# Designing a minibinder against a bacterial DUF1330 domain-containing protein

Target sequence: MTAYISITREKTRDPELFEEYKSKVRSTLAAYGAVILANQGRHDVLEGAPTEGVVLLKFSTYDDALAWYHSEAYQSVSVPRLQGSDHRYVIFDGMDGS

Starting binder sequence: VPSAYDTYLSREMARAIIEIVRKTGSVAQATAFIRWLAYRLRQLRKYARRLARKGGPRSRRRARRLRRQIRRLRRLLAIVRRLRRRIRRAQHQ

Here is the predicted structure of the unmutated complex.
Amino acid sequence: MTAYISITREKTRDPELFEEYKSKVRSTLAAYGAVILANQGRHDVLEGAPTEGVVLLKFSTYDDALAWYHSEAYQSVSVPRLQGSDHRYVIFDGMDGS
Amino acid sequence: VPSAYDTYLSREMARAIIEIVRKTGSVAQATAFIRWLAYRLRQLRKYARRLARKGGPRSRRRARRLRRQIRRLRRLLAIVRRLRRRIRRAQHQ
Repeated sequence: MTAYISITREKTRDPELFEEYKSKVRSTLAAYGAVILANQGRHDVLEGAPTEGVVLLKFSTYDDALAWYHSEAYQSVSVPRLQGSDHRYVIFDGMDGS
Repeated sequence: VPSAYDTYLSREMARAIIEIVRKTGSVAQATAFIRWLAYRLRQLRKYARRLARKGGPRSRRRARRLRRQIRRLRRLLAIVRRLRRRIRRAQHQ
């Protein structure tokens, strides 16, 4: 079943550290079959807490999404992201494409 | 068995976190890493349990890799907690 990870950037404390993360993240995705559906494009917060940017990733399976997130490759490049910014990550199933 | 490259990356991540905490001397930074590592451990344990319930040779191999990763992260968490204690003591001198 197709799965997704939505990533919202809640706060950027250090833009240079966030850019360092961004420069390295793309190389971690291909091994897990990830498809980038949205990446920091135009957005509007219609209700709720502010968000500075939105990323949407698609994976063939929920387990592939979890495997990517927890991979040593992704986790190691995430250190400057954690140091310099706050994000909310949500993994969820897509609809059954019967 | 985890690949040698996964072990290398895990060691590099640990080194980076330790260096950041030592360089900044920041209790707040150490605390952020501690919270992140602790949350990751909770999520990895949930994932490993789900794989064990699912069964099959692929899930079992993945679960074994996760258990090794969990052990490495527990050790790192202990190190960062010790560093935070040292920073706190130094700041009260």

Nothing here has been tested at the bench; all structures and effects on binding are model predictions.

## The contacts with target L82 and D63

The first mutant carries T7->E and A32->L. Binder T7, on helix 1, has no stable contact, and A32, on helix 2, grazes target L82. The binder's predicted grip tightens, and the mutant becomes the baseline. E7 stays unengaged, whereas L32 packs against target L82, though binder Q29 loses its packing on target Q83. The larger leucine probably fills a hydrophobic gap.

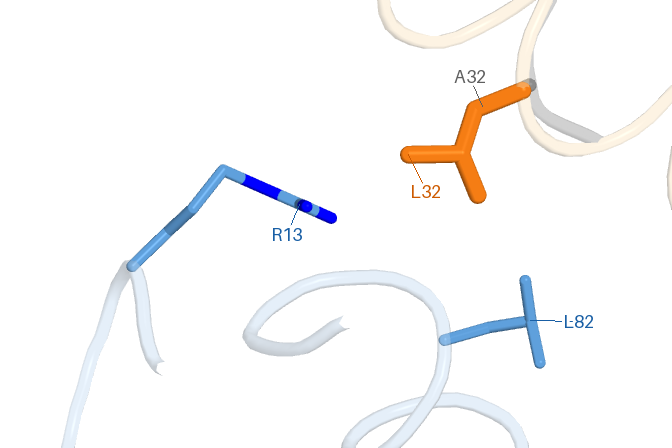
A32->L near target R13 and L82, with the old side chain gray, the new one orange and target residues blue. Dashes in these pictures mark polar contacts in a single prediction; only those that persist from model to model count as bonds in the text.

Next come L9->H, Y39->R, Y47->F and R50->Y. Binder L9 rests on target E72 and A73, Y39 is unengaged, Y47 lies on target L66 and H70, and R50 forms a salt bridge with target D63. Predicted affinity increases, and all four changes are kept. H9 retains the leucine's partners and R39 touches nothing steadily, while F47 covers target D63, L66 and A67 and Y50 packs on D63. Aromatic packing may outweigh the lost salt bridge, but no change is isolated.

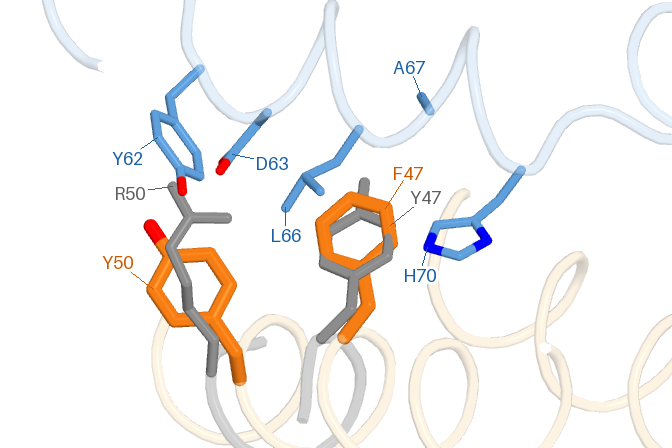
Y47->F and R50->Y beside target D63, L66, A67 and H70.

## The surface around target H70 and E72

S10->K and Q69->R replace a serine that hydrogen-bonds to target E72 and a helix 3 glutamine that packs on E72 and bonds to the backbone of target H70. The mutant is predicted to bind far less strongly than the baseline. No reliable placement emerges, perhaps because these long side chains crowd E72 despite their complementary charge.

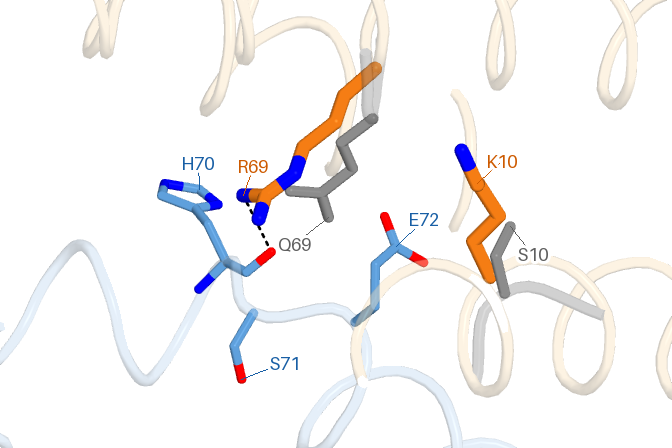
Q69->R and S10->K near target H70, S71 and E72.

Q43->L, L44->H and Y50->V alter helix 2, where Q43 and L44 lie against target H70 and Y50 against target D63. Relative to the baseline, they greatly weaken the predicted association. The complex is too uncertain to show new contacts; disturbing both neighbors of H70 while removing an aromatic ring may be too much.

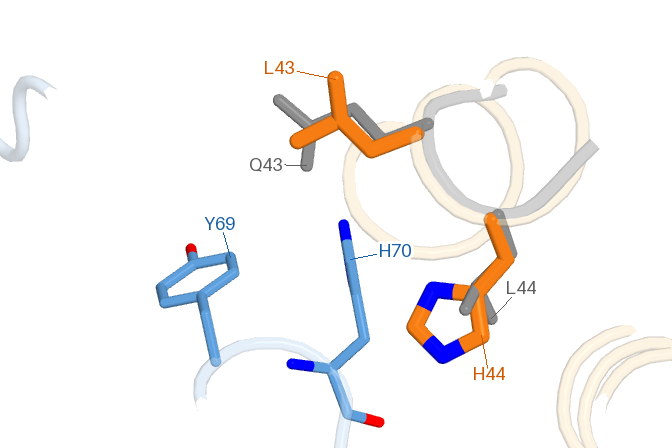
Q43->L and L44->H overlaid on the baseline pose, by target Y69 and H70.

Q43->N and Q69->E replace two glutamines that contact target H70. The pair sharply reduces predicted affinity and leaves the binding geometry unresolved. Asparagine may be too short to reach H70, and glutamate would bring negative charge close to target E72.

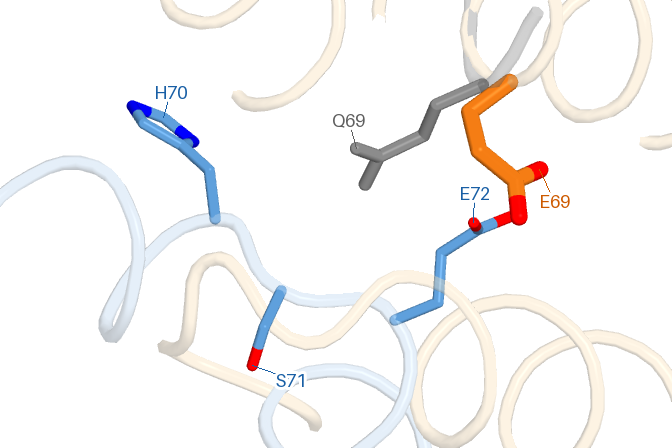
Q69->E overlaid on the baseline pose, by target H70, S71 and E72.

## From target A73 to Q83

The binder is next altered by Y5->E, I20->A, W36->I and R72->H. Y5 packs on target A73, I20 on target Q83, and W36 on target Q75 and L82, while binder R72 pairs with target E72. Its predicted grip loosens greatly, with no dependable docking. Losing the broad tryptophan ring is a plausible cause, though the changes cannot be separated.

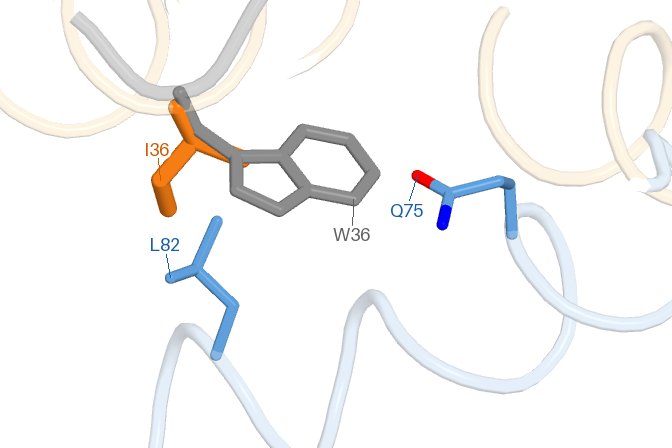
W36->I overlaid on the baseline pose, by target Q75 and L82.

S10->F, I17->R, L32->F and L51->A affect, respectively, the hydrogen bond to target E72, packing on target V79 and L82, and a glancing contact with target D63. Predicted affinity decreases steeply, and the binder finds no convincing position. Arginine probably suits the nonpolar V79 poorly, and either phenylalanine could be too bulky.

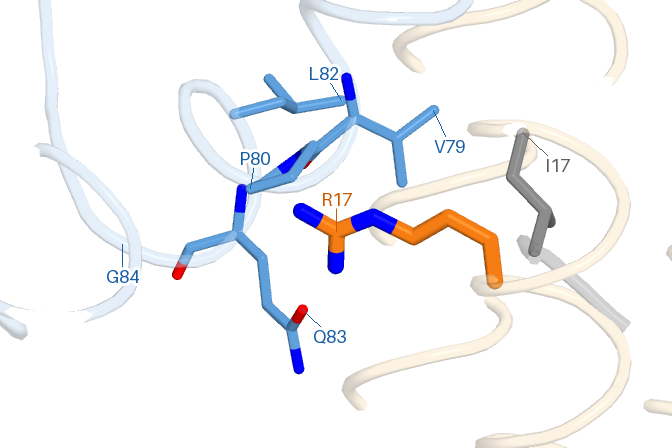
I17->R overlaid on the baseline pose, by target V79, L82 and Q83.

## The flanks of target E72 and Q75

Q43->E and R72->Q replace the glutamine on target H70 and the arginine paired with target E72. This mutant is expected to bind far less strongly than the baseline, and its placement is uncertain. Both changes make the binder more negative near an acidic surface, which may explain the loss.

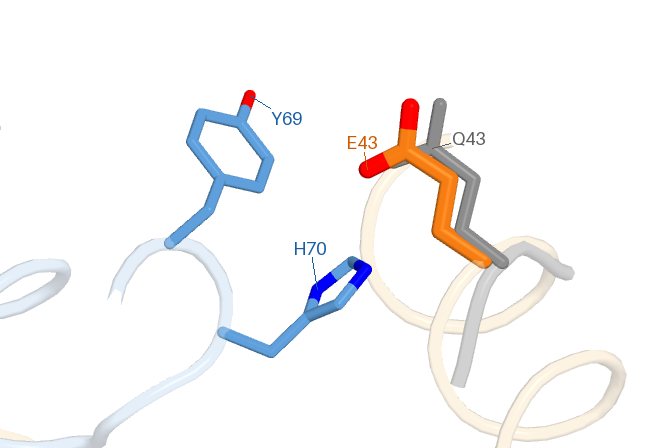
Q43->E overlaid on the baseline pose, by target Y69 and H70.

I20->A and L73->K change a residue packed on target Q83 and an unengaged helix 3 leucine. They strengthen the predicted association and are carried forward. A20 now only brushes Q83, and K73 lightly meets target E72 and Q75. Binder A16 gains packing on target V79 and F33 on Q83, although R40 loses target Q75. The smaller alanine may let its neighbors settle closer, and lysine may suit the polar surroundings.

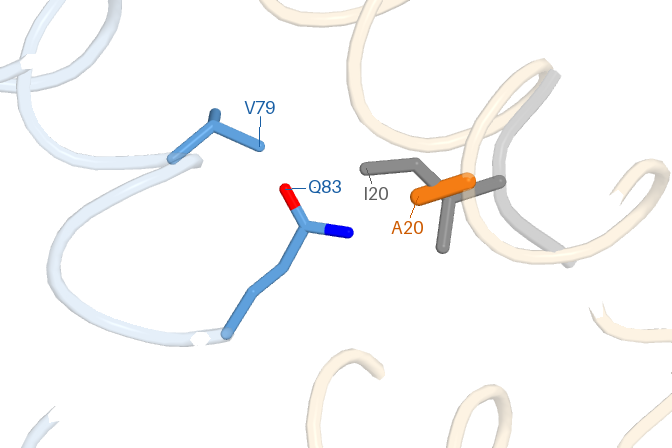
I20->A beside target V79 and Q83.

E12->K and L44->K replace a glutamate that skims target S76 and the leucine on target H70. The pair is roughly neutral for predicted affinity and is not kept. K12 remains peripheral, but K44 bonds to the H70 backbone and forms a salt bridge with target E72. Binder Q69 and R72 lose those same interactions, so the exchange probably brings little net gain.

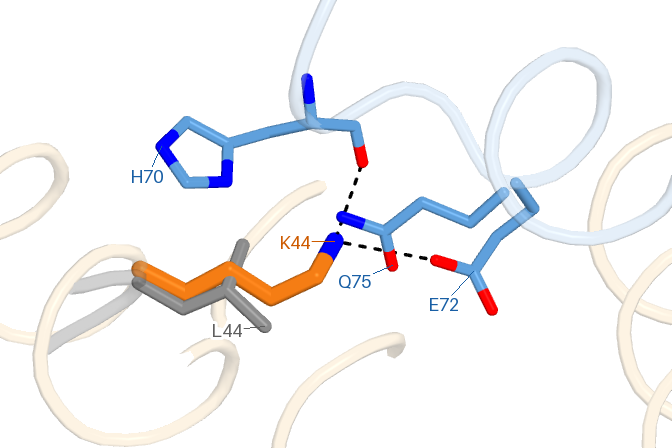
L44->K beside target H70, E72 and Q75.

The following mutant combines E12->Q, A16->V, R40->T and K54->E. Binder E12 skims target S76, A16 packs on target V79, R40 lies on target Y69, and K54 pairs with target D63. The predicted grip stays about as it was, so the baseline stands. Q12 and V16 keep their partners, T40 only grazes target H70 and Q75, and E54 faces D63 with like charge. A new hydrogen bond from binder Q43 to H70 may offset these losses.

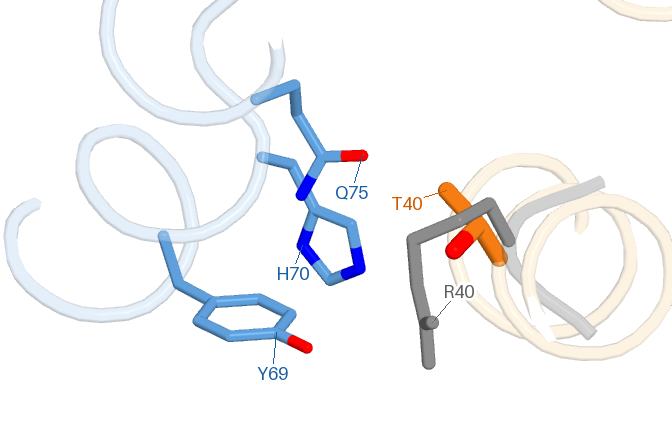
R40->T beside target Y69, H70 and Q75.

R40->Q, L44->K and R68->A replace the arginine on target Y69, the leucine on target H70 and an unengaged helix 3 arginine. Predicted affinity increases, giving a new baseline. Q40 hydrogen-bonds to target Y69 and Q75, and binder K73 also bonds to Q75. K44 again takes over the H70 backbone and target E72, while A68 makes no contact. Since L44->K brought no gain in its earlier pairing, the bonds around Q40 are the likelier source, possibly in concert with K44.

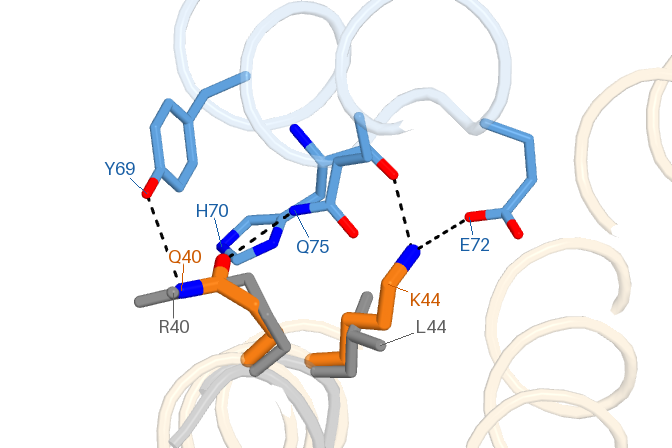
R40->Q and L44->K among target Y69, H70, E72 and Q75.

## Helix 1 and helix 3 along the target

H9->K, S10->K, R58->F and R62->M act on two regions. Binder H9 packs on target E72 and A73, S10 bonds to E72, and R58 and R62 form salt bridges with target D64. The mutant is predicted to bind less strongly than the baseline. K9 shifts to target S76, K10 packs on E72 without the hydrogen bond, and neither F58 nor M62 engages D64. The lost polar interactions probably account for the decline.

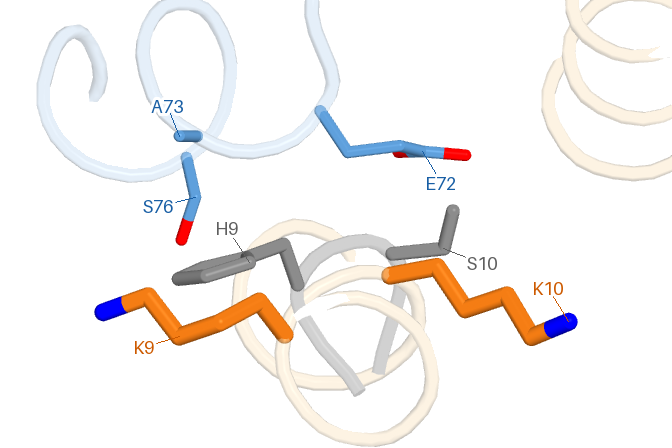
H9->K and S10->K beside target E72, A73 and S76.

Q29->T and Q69->A shorten residues that brush target Q83 and pack on target E72, respectively. They leave the predicted association essentially unaltered and are not adopted. T29 loses contact, while A69 still packs on E72. With binder K44 now bonding to the target H70 backbone, the glutamine at 69 appears dispensable.

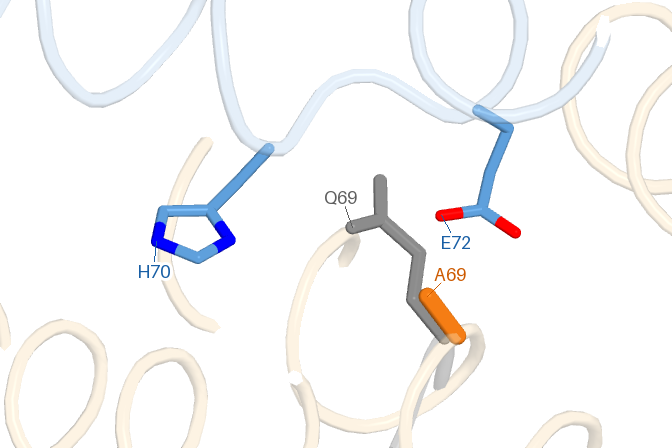
Q69->A beside target H70 and E72.

Q69->A recurs alongside M13->W, K44->R and L66->S. Binder M13 packs on target Q75 and S76, K44 bridges target H70 and E72, and binder L66 grazes H70. The combination greatly reduces predicted affinity. R44 preserves the lysine's interactions and S66 loses contact. W13 bonds to E72, while binder S10 loses that bond and Q40 and Q43 lose packing. As A69 was tolerated before, the bulky tryptophan is a reasonable suspect.

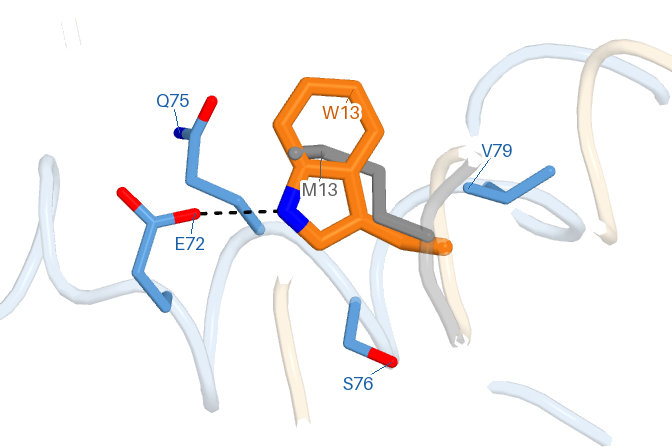
M13->W among target E72, Q75, S76 and V79.

H9->N, I17->W and L66->H alter the binder's contacts with target E72 and A73, with V79, and with H70, respectively. The predicted grip loosens greatly, and no trustworthy arrangement is found. Like arginine earlier, tryptophan may be too large for position 17, though neither was tried alone.

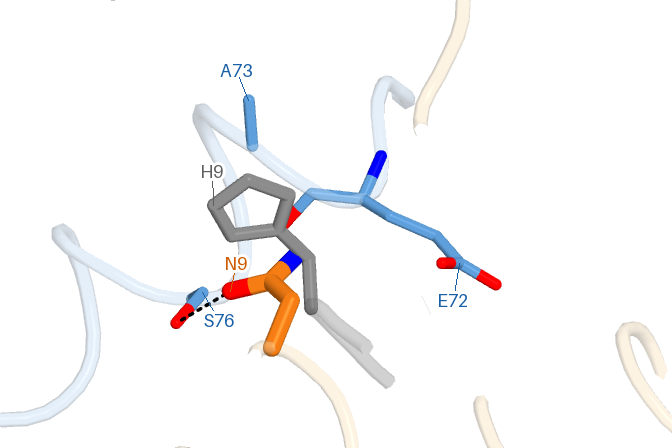
H9->N beside target E72, A73 and S76.

## The packing around target V79 and L82

F33->M, W36->M, R58->Y and K73->R come next. Binder F33 covers target V79, L82 and Q83, W36 covers target Q75 and L82, R58 pairs with target D64, and K73 bonds to Q75. Predicted affinity decreases. M33 keeps only Q83, M36 only L82, and Y58 disengages. R73 adds a salt bridge to target E72, apparently too little to make up for the lost aromatic coverage and the R58 bridge.

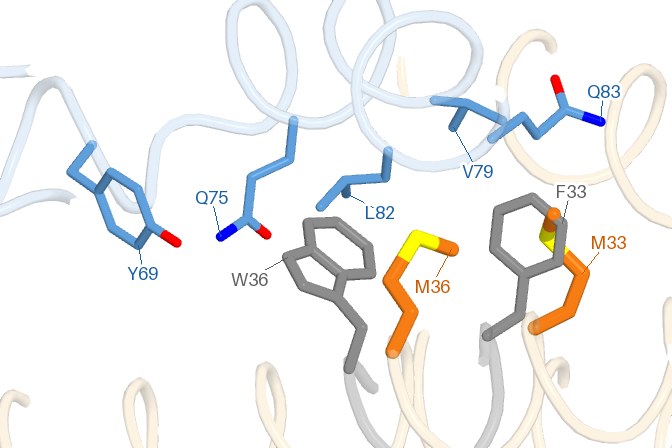
F33->M and W36->M beside target Q75, V79, L82 and Q83.

D6->V, M13->I, A20->I and Q43->N replace residues packed on target E72, on Q75 and S76, on Q83, and on H70, respectively. The mutant is predicted to bind far less strongly than the baseline. V6 and N43 scarcely reach their partners, and I13 loses the backbone hydrogen bond to S76. I20 packs on Q83, but binder A16 and F33 lose the contacts gained alongside I20->A, supporting the idea that a small residue fits better there.

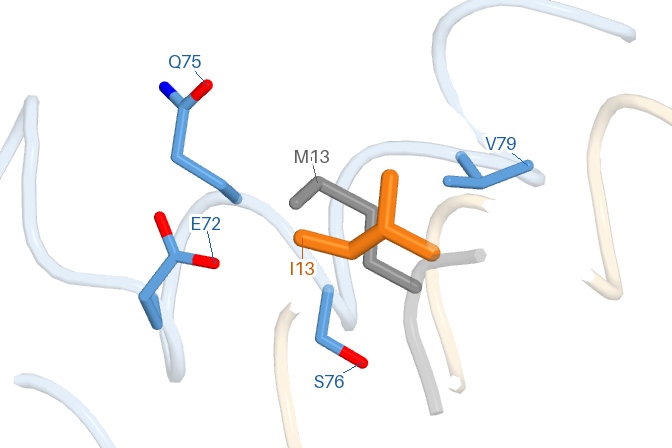
M13->I among target E72, Q75, S76 and V79.

## What the target asks of a binder

The best design is the baseline established by R40->Q, L44->K and R68->A. It has a confidently modelled interface and is predicted to bind far better than the start.

Final binder sequence: VPSAYDEYHSREMARAIIEAVRKTGSVAQATLFIRWLARQLRQKRKFARYLARKGGPRSRRRARRLRAQIRRKRRLLAIVRRLRRRIRRAQHQ

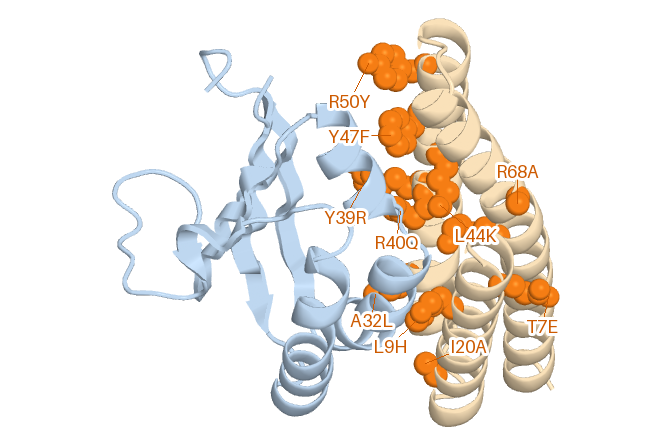
The final complex, with the target pale blue, the binder pale orange and side chains that differ from the start as orange spheres.

The predictions favor hydrophobic cover for target V79, L82 and Q83, from binder I17, L32, F33 and W36, with small A20 alongside and M13 on target Q75 and S76. Around target Y69, H70, E72 and Q75, they favor polar side chains of suitable reach: S10, Q40, Q43, K44 and K73. At the acidic end, they favor aromatic F47 and Y50 against target D63 and basic R58 and R62 beside target D64. Binder positions 12, 29 and 54 appear more forgiving.

Most changes come in groups, so the cautions are inferences. The predictions disfavor large residues at binder positions 10 and 17, replacing M13 or Q43, removing the rings at 33 and 36, and placing either charge at 69. A new salt bridge appears to add little when it merely displaces an existing one.